Researcher: Which surface does this minibinder cover on its target, a DUF2949 domain-containing protein from Oscillatoriales? Here are the sequences.

Target: MKGNRHDNHILQFLQEELLISTSEIAVALRHFERSGGSLPMVLYQYGFVTIEQLSRIFDWQKYQMPICPVSTQAWIG

Starting binder: ESEYERYVRLLQRLINLAEKMAKRGSKERRKAIEEIIKILKKMLEYLKENKDFFESNYNFIYSLMSYEDLVELAKRNGLDELAEYVESQ

Predicted complex (target, then binder):
Amino acid sequence: MKGNRHDNHILQFLQEELLISTSEIAVALRHFERSGGSLPMVLYQYGFVTIEQLSRIFDWQKYQMPICPVSTQAWIG
Amino acid sequence: ESEYERYVRLLQRLINLAEKMAKRGSKERRKAIEEIIKILKKMLEYLKENKDFFESNYNFIYSLMSYEDLVELAKRNGLDELAEYVESQ
Repeated sequence: MKGNRHDNHILQFLQEELLISTSEIAVALRHFERSGGSLPMVLYQYGFVTIEQLSRIFDWQKYQMPICPVSTQAWIG
Repeated sequence: ESEYERYVRLLQRLINLAEKMAKRGSKERRKAIEEIIKILKKMLEYLKENKDFFESNYNFIYSLMSYEDLVELAKRNGLDELAEYVESQ
């Protein structure tokens, strides 16, 4: 079963647009699941994204959370 | 002052401070500051566009960028004055 289609779009963006490896994403997800917070900031803290890529993630997310960020976007961030 | 209003004011002040800092330093440092300003402005715009939601659900602001995240962003880029300002809040 694919999970929520909109929740998986950030992971697709990270892989396809920012070319972040699946192993880097897996590391960031494990940390994020244990400590919470913001997935983009976890990626940045681990050095997996540059400050420019971080800015692109925030820009992308603005278009993904227009009215109800809770159920879909609450967040991966 | 609500939590929403306080966070919005924080972002506005961080942007102003970062813009002053962007006038000095190496080219690499100034470019990093410009990206930080873009991030802060995007967050500010998003919070204002969705004011009613975030006023009622202010804890979701912190899942976008917590105070600790702001400090980390500032420190990673050598912006100690920015980090100190956030820490004093």

Modeller: It covers a largely helical face and the loops beside it. The target presents M41, Y44, I51, L54 and F58, which offer nonpolar surface, along with the charged E52, D59 and K62. The binder meets them mainly with its second and fifth helices. All the structures and changes in binding discussed here come from computation, not measurement.

Researcher: What does E72F do, in the binder's fifth helix?

Modeller: It makes a far better predicted binder and becomes the best design so far. The glutamate lies against the target's M41 and Q45, whereas the phenylalanine rests on Y44 and Q45. An aromatic ring probably covers this uncharged patch more favorably than a carboxylate, which is costly to take out of water.

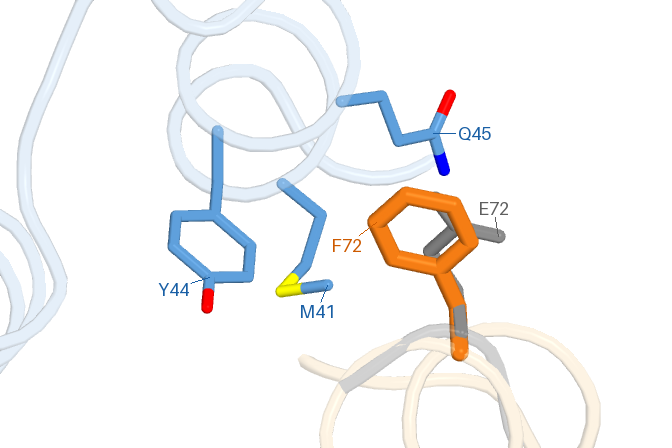
E72F is shown with the target's M41, Y44 and Q45, with the old side chain gray, the new one orange and target residues blue. In every panel, a dashed line is a polar contact in that particular model; the discussion ignores those that don't recur across predictions.

Researcher: With F72 in place, what about L73R next door?

Modeller: That design is a far poorer predicted binder, so the leucine stays. L73 sits against the target's Y44. With arginine there is no reliable pose, so its contacts cannot be described. A long, charged side chain plausibly disrupts a spot suited to compact nonpolar packing.

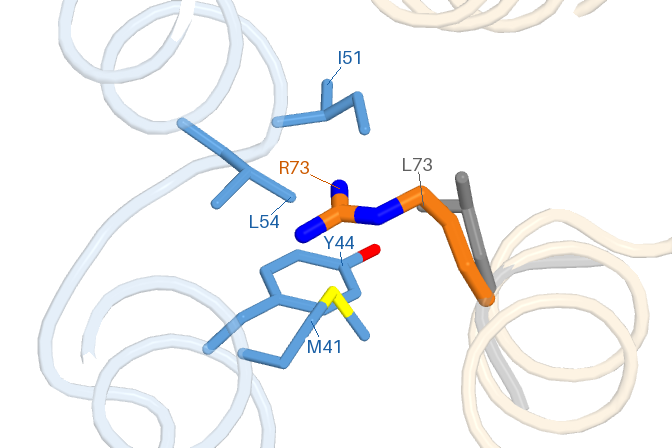
L73R is laid onto the earlier design's pose, with the target's M41, Y44, I51 and L54.

Researcher: And M65W, in the binder's loop before the fifth helix?

Modeller: The result is a poorer predicted binder, and the mutation is dropped. Methionine reaches both M41 and F58 of the target, while tryptophan keeps only F58. Contacts appear elsewhere: the binder's K42 meets F58, its Y46 meets W75, and its S63 forms a backbone-to-backbone hydrogen bond with G37. They evidently do not compensate. A flexible methionine may fit between M41 and F58 in a way a rigid indole cannot.

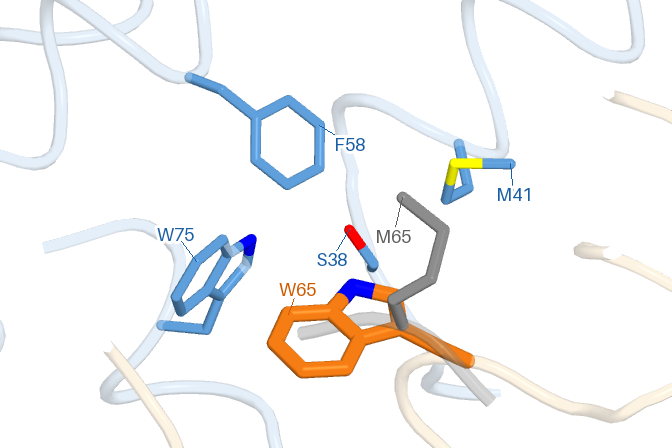
The binder's M65W is shown with the target's S38, M41, F58 and W75.

Researcher: How does E45Q fare, in the binder's second helix?

Modeller: Predicted binding is about the same, and E45 is retained. Both side chains lie against the target's K62, and the binder's L64 picks up a contact with W75. Although glutamate can pair with that lysine, as it does in the starting design, its charge appears to add little.

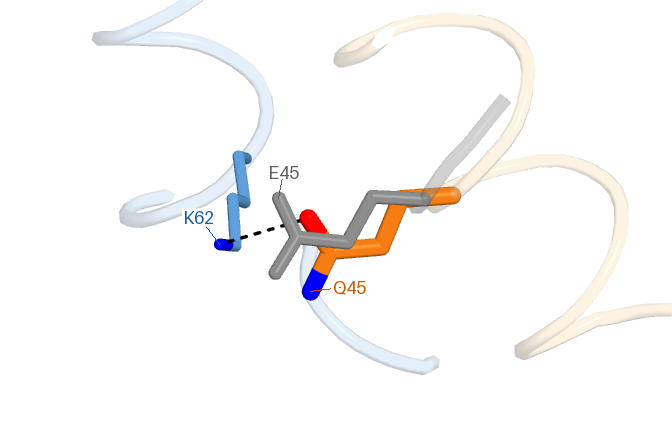
E45Q is shown beside the target's K62.

Researcher: What if that side chain is shortened, with E45S?

Modeller: This is neither a better nor a poorer predicted binder, so it is not carried forward. Serine hydrogen bonds to the target's K62 in place of glutamate's packing, and the binder's S63 gains a backbone hydrogen bond to W75. The position seems to accept polar residues of different lengths.

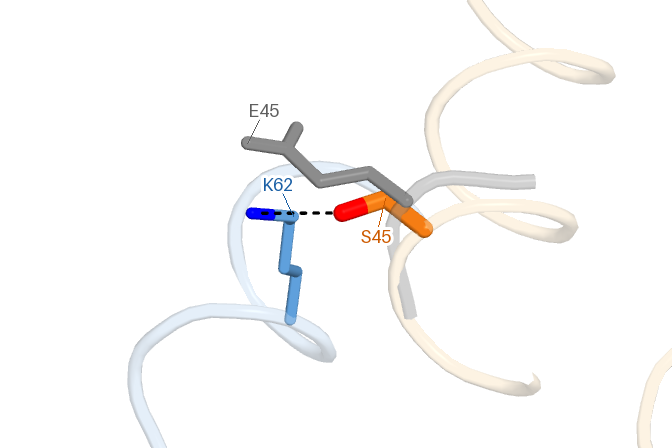
E45S appears with the target's K62.

Researcher: Back in the fifth helix, what happens with F72Q?

Modeller: It gives a far poorer predicted binder, and F72 remains. The ring that covers the target's Y44 and Q45 is gone, and the complex can no longer be modelled with confidence. Since glutamine and glutamate both fall well short of phenylalanine, the advantage probably comes from the large nonpolar ring rather than simply from removing a charge.

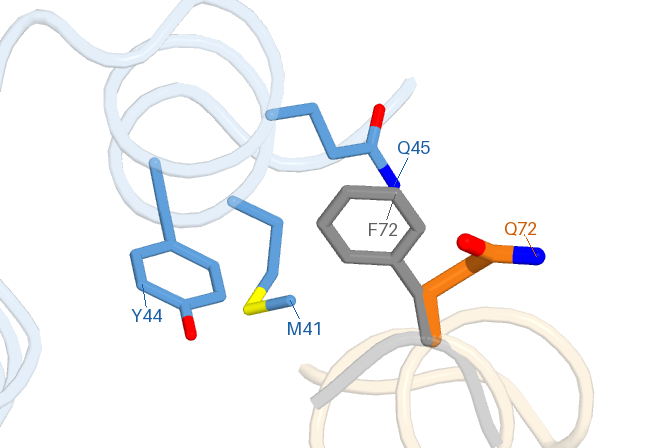
F72Q is shown with the target's M41, Y44 and Q45.

Researcher: What about R76K, a turn further along?

Modeller: The design is a comparable predicted binder, and the arginine is kept. Lysine rests on the target's Y44 just as arginine does. Both have a flexible hydrocarbon stem that can lie along a ring, so arginine's particular head group seems unnecessary.

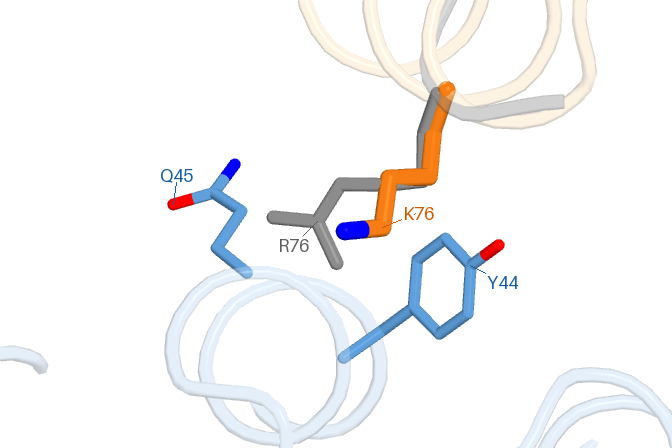
R76K is drawn with the target's Y44 and Q45.

Researcher: How does S63N compare, in the fourth helix?

Modeller: It leaves predicted binding essentially unchanged and is set aside. Serine only grazes the target's G37, S38 and V70, and asparagine similarly brushes G37, S38 and I76. Exchanging small polar residues at such a loose contact probably has little to alter.

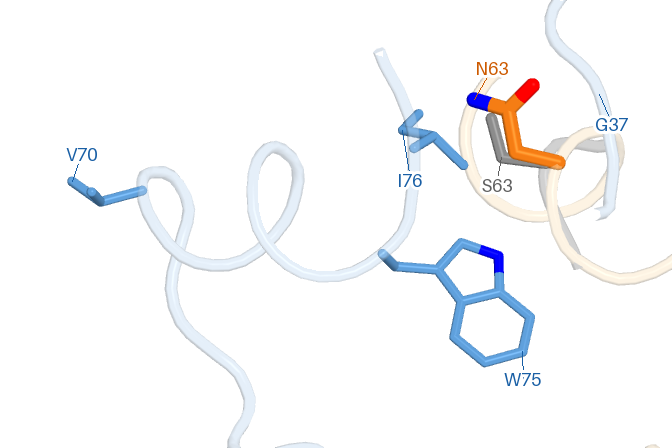
S63N is shown with the target's G37, V70, W75 and I76.

Researcher: And its neighbor, with L64M?

Modeller: The two designs are about equal as predicted binders, so L64 stays. Either residue makes a backbone hydrogen bond to the target's S38. Such a bond does not require a particular side chain, which may be why this conservative swap is tolerated.

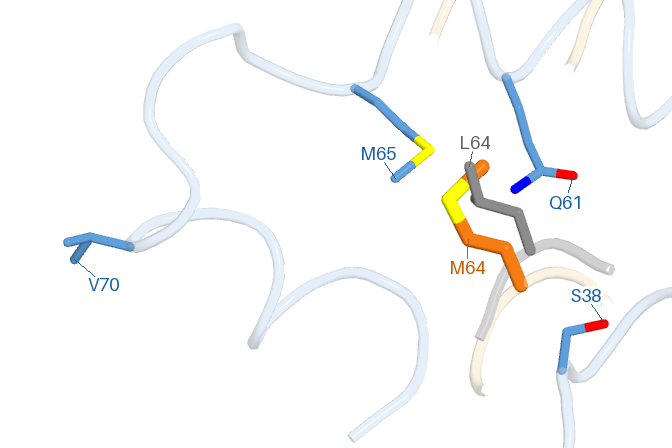
L64M appears with the target's S38, Q61, M65 and V70.

Researcher: What does R76Y do?

Modeller: It produces a far poorer predicted binder and is discarded. Tyrosine still touches the target's Y44, as arginine does, but the interface suffers elsewhere. The binder's I36 leaves I51, its M43 leaves F58, and its D69 loses a hydrogen bond to Q45. The bulky, rigid ring may shift how the whole binder sits, a problem a flexible arginine or lysine would avoid.

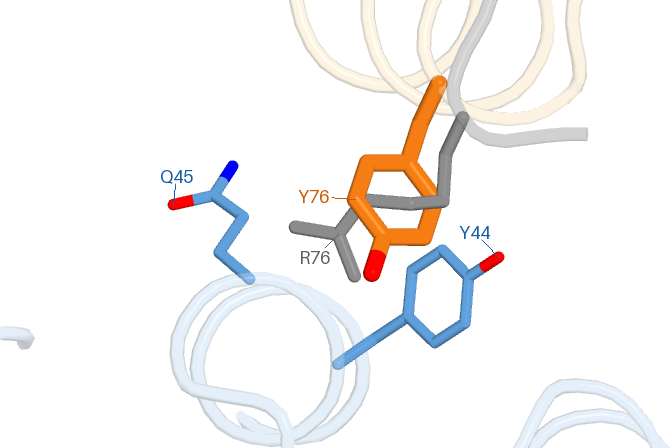
R76Y is shown with the target's Y44 and Q45.

Researcher: What about E35H, in the second helix?

Modeller: There is no real change in predicted binding, and the glutamate remains. Histidine keeps the packing against the target's I51 and E52 but gives up the hydrogen bond to S55. That bond may be worth little, or its loss may be offset by removing a negative charge beside E52.

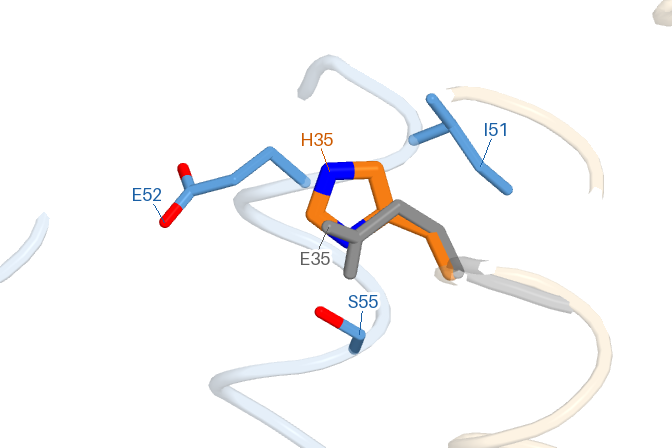
E35H is drawn with the target's I51, E52 and S55.

Researcher: And K42M, along the same helix?

Modeller: It yields a similar predicted binder and is not adopted. Lysine forms a salt bridge with the target's D59. Methionine instead lies against F58, D59 and K62, while the binder's M43 loses touch with F58. The new packing may roughly balance what is lost.

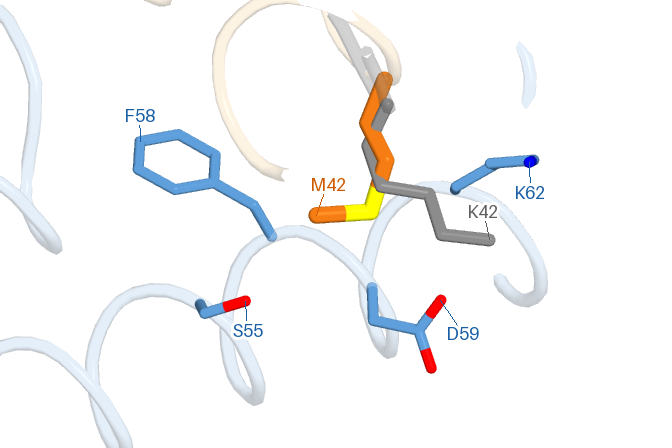
K42M is shown with the target's S55, F58, D59 and K62.

Researcher: How does N50W fare, in the loop after that helix?

Modeller: This is a better predicted binder, and it takes over as the best design so far, carrying both F72 and W50. Asparagine hardly reaches the target's I67, whereas tryptophan settles onto the target's M65 and P66. The binder's Y46 also gains packing against K62 and hydrogen bonds to Q61 and the backbone of Q64. A broad indole suits methionine and proline surfaces, and it may help seat this target loop against Y46 as well.

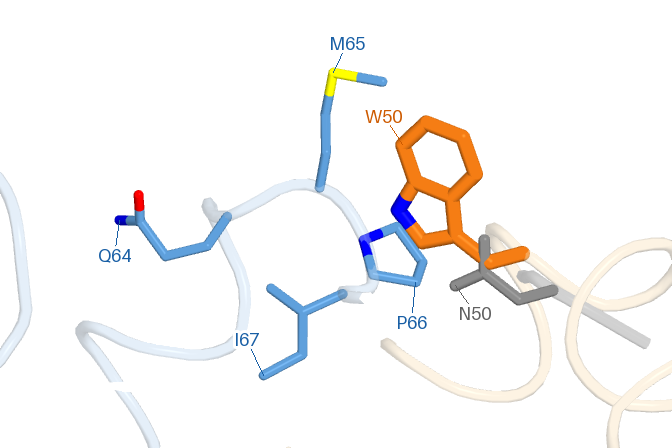
N50W appears with the target's Q64, M65, P66 and I67.

Researcher: On that background, what does M43V do in the second helix?

Modeller: It makes a poorer predicted binder, so methionine is retained. Valine actually packs against the target's F58, which methionine only skims, and the binder's W50 and F60 gain contacts with I67 and V70, respectively. However, the binder's E45 leaves K62, and its Y46 loses the hydrogen bonds to Q61 and the Q64 backbone. A short, branched residue, generally less favorable in a helix, may disturb the alignment of those neighbors.

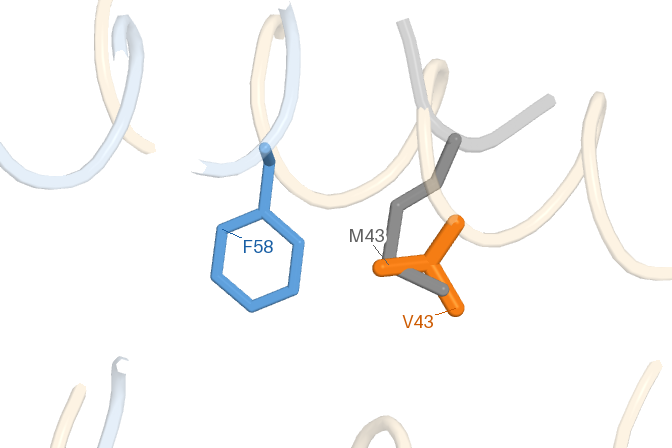
M43V is shown beside the target's F58.

Researcher: What happens with R76A?

Modeller: As a predicted binder it is about level with the best design so far, which keeps R76. Here arginine both touches the target's Y44 and hydrogen bonds to its backbone, while alanine retains only the packing. Neither that bond nor the positive charge appears essential. This fits the idea that tyrosine's trouble at this position is its rigid bulk.

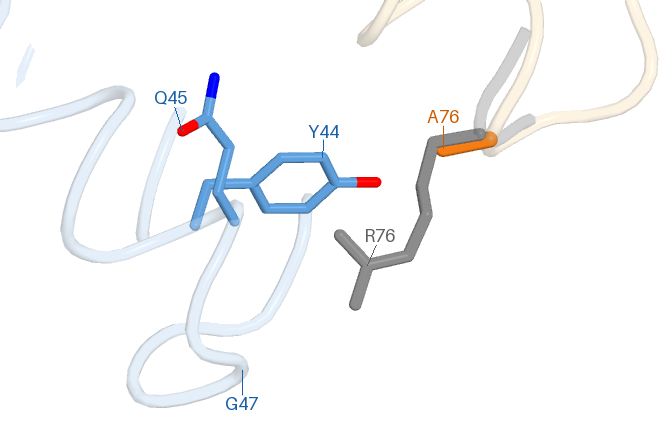
R76A is drawn with the target's Y44, Q45 and G47.

Researcher: And Y46I, in the second helix?

Modeller: The design is a poorer predicted binder, and tyrosine stays. Y46 lies against the target's K62 and P66 and hydrogen bonds to Q61 and the Q64 backbone. Isoleucine merely touches Q61. The binder's F53 also moves from P66 to P69, its F54 loses P66, and its F60 loses C68. Tyrosine's ring and hydroxyl together probably hold the target loop where these other aromatic residues can reach it.

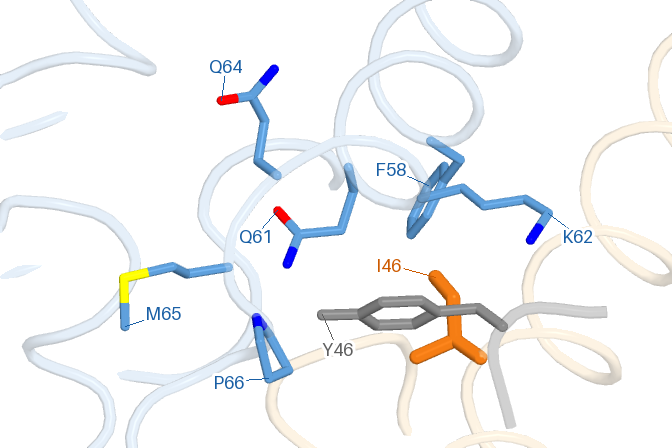
Y46I is shown with the target's F58, Q61, K62, Q64, M65 and P66.

Researcher: Which design is best overall?

Modeller: The one combining E72F and N50W. It is a far better predicted binder than the starting design, and its interface is modelled with confidence.

Final binder: ESEYERYVRLLQRLINLAEKMAKRGSKERRKAIEEIIKILKKMLEYLKEWKDFFESNYNFIYSLMSYEDLVFLAKRNGLDELAEYVESQ

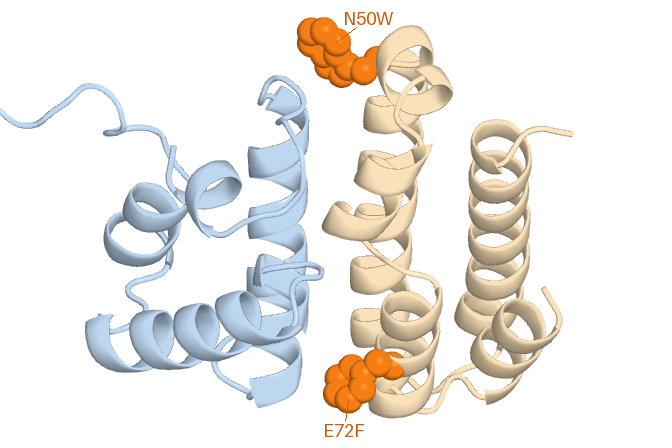
The whole final complex is shown with the target pale blue, the binder pale orange and the side chains that differ from the start as orange spheres.

Researcher: So what does this target want from a binder?

Modeller: The predictions favor nonpolar cover around the target's Y44, with an aromatic ring at binder position 72 and leucine at 73. They also favor a flexible methionine at binder position 65, spanning the target's M41 and F58. Beside it, the binder's I39 lies against L54, S55 and F58, though no mutation tests its contribution.

Along the target's stretch from Q61 to P69, the preference is for aromatic residues: tryptophan at binder position 50, and tyrosine at 46 for both packing and hydrogen bonds, with F53, F54 and F60 alongside. Binder positions 35, 42, 45, 63 and 64 tolerate the substitutions tried, and 76 accepts arginine, lysine or alanine.

In the binder, the predictions argue against glutamate or glutamine at 72, arginine at 73, bulky rings at 65 or 76, and the branched valine at 43 or isoleucine at 46. They favor side chains that add cover while preserving the contacts of their neighbors.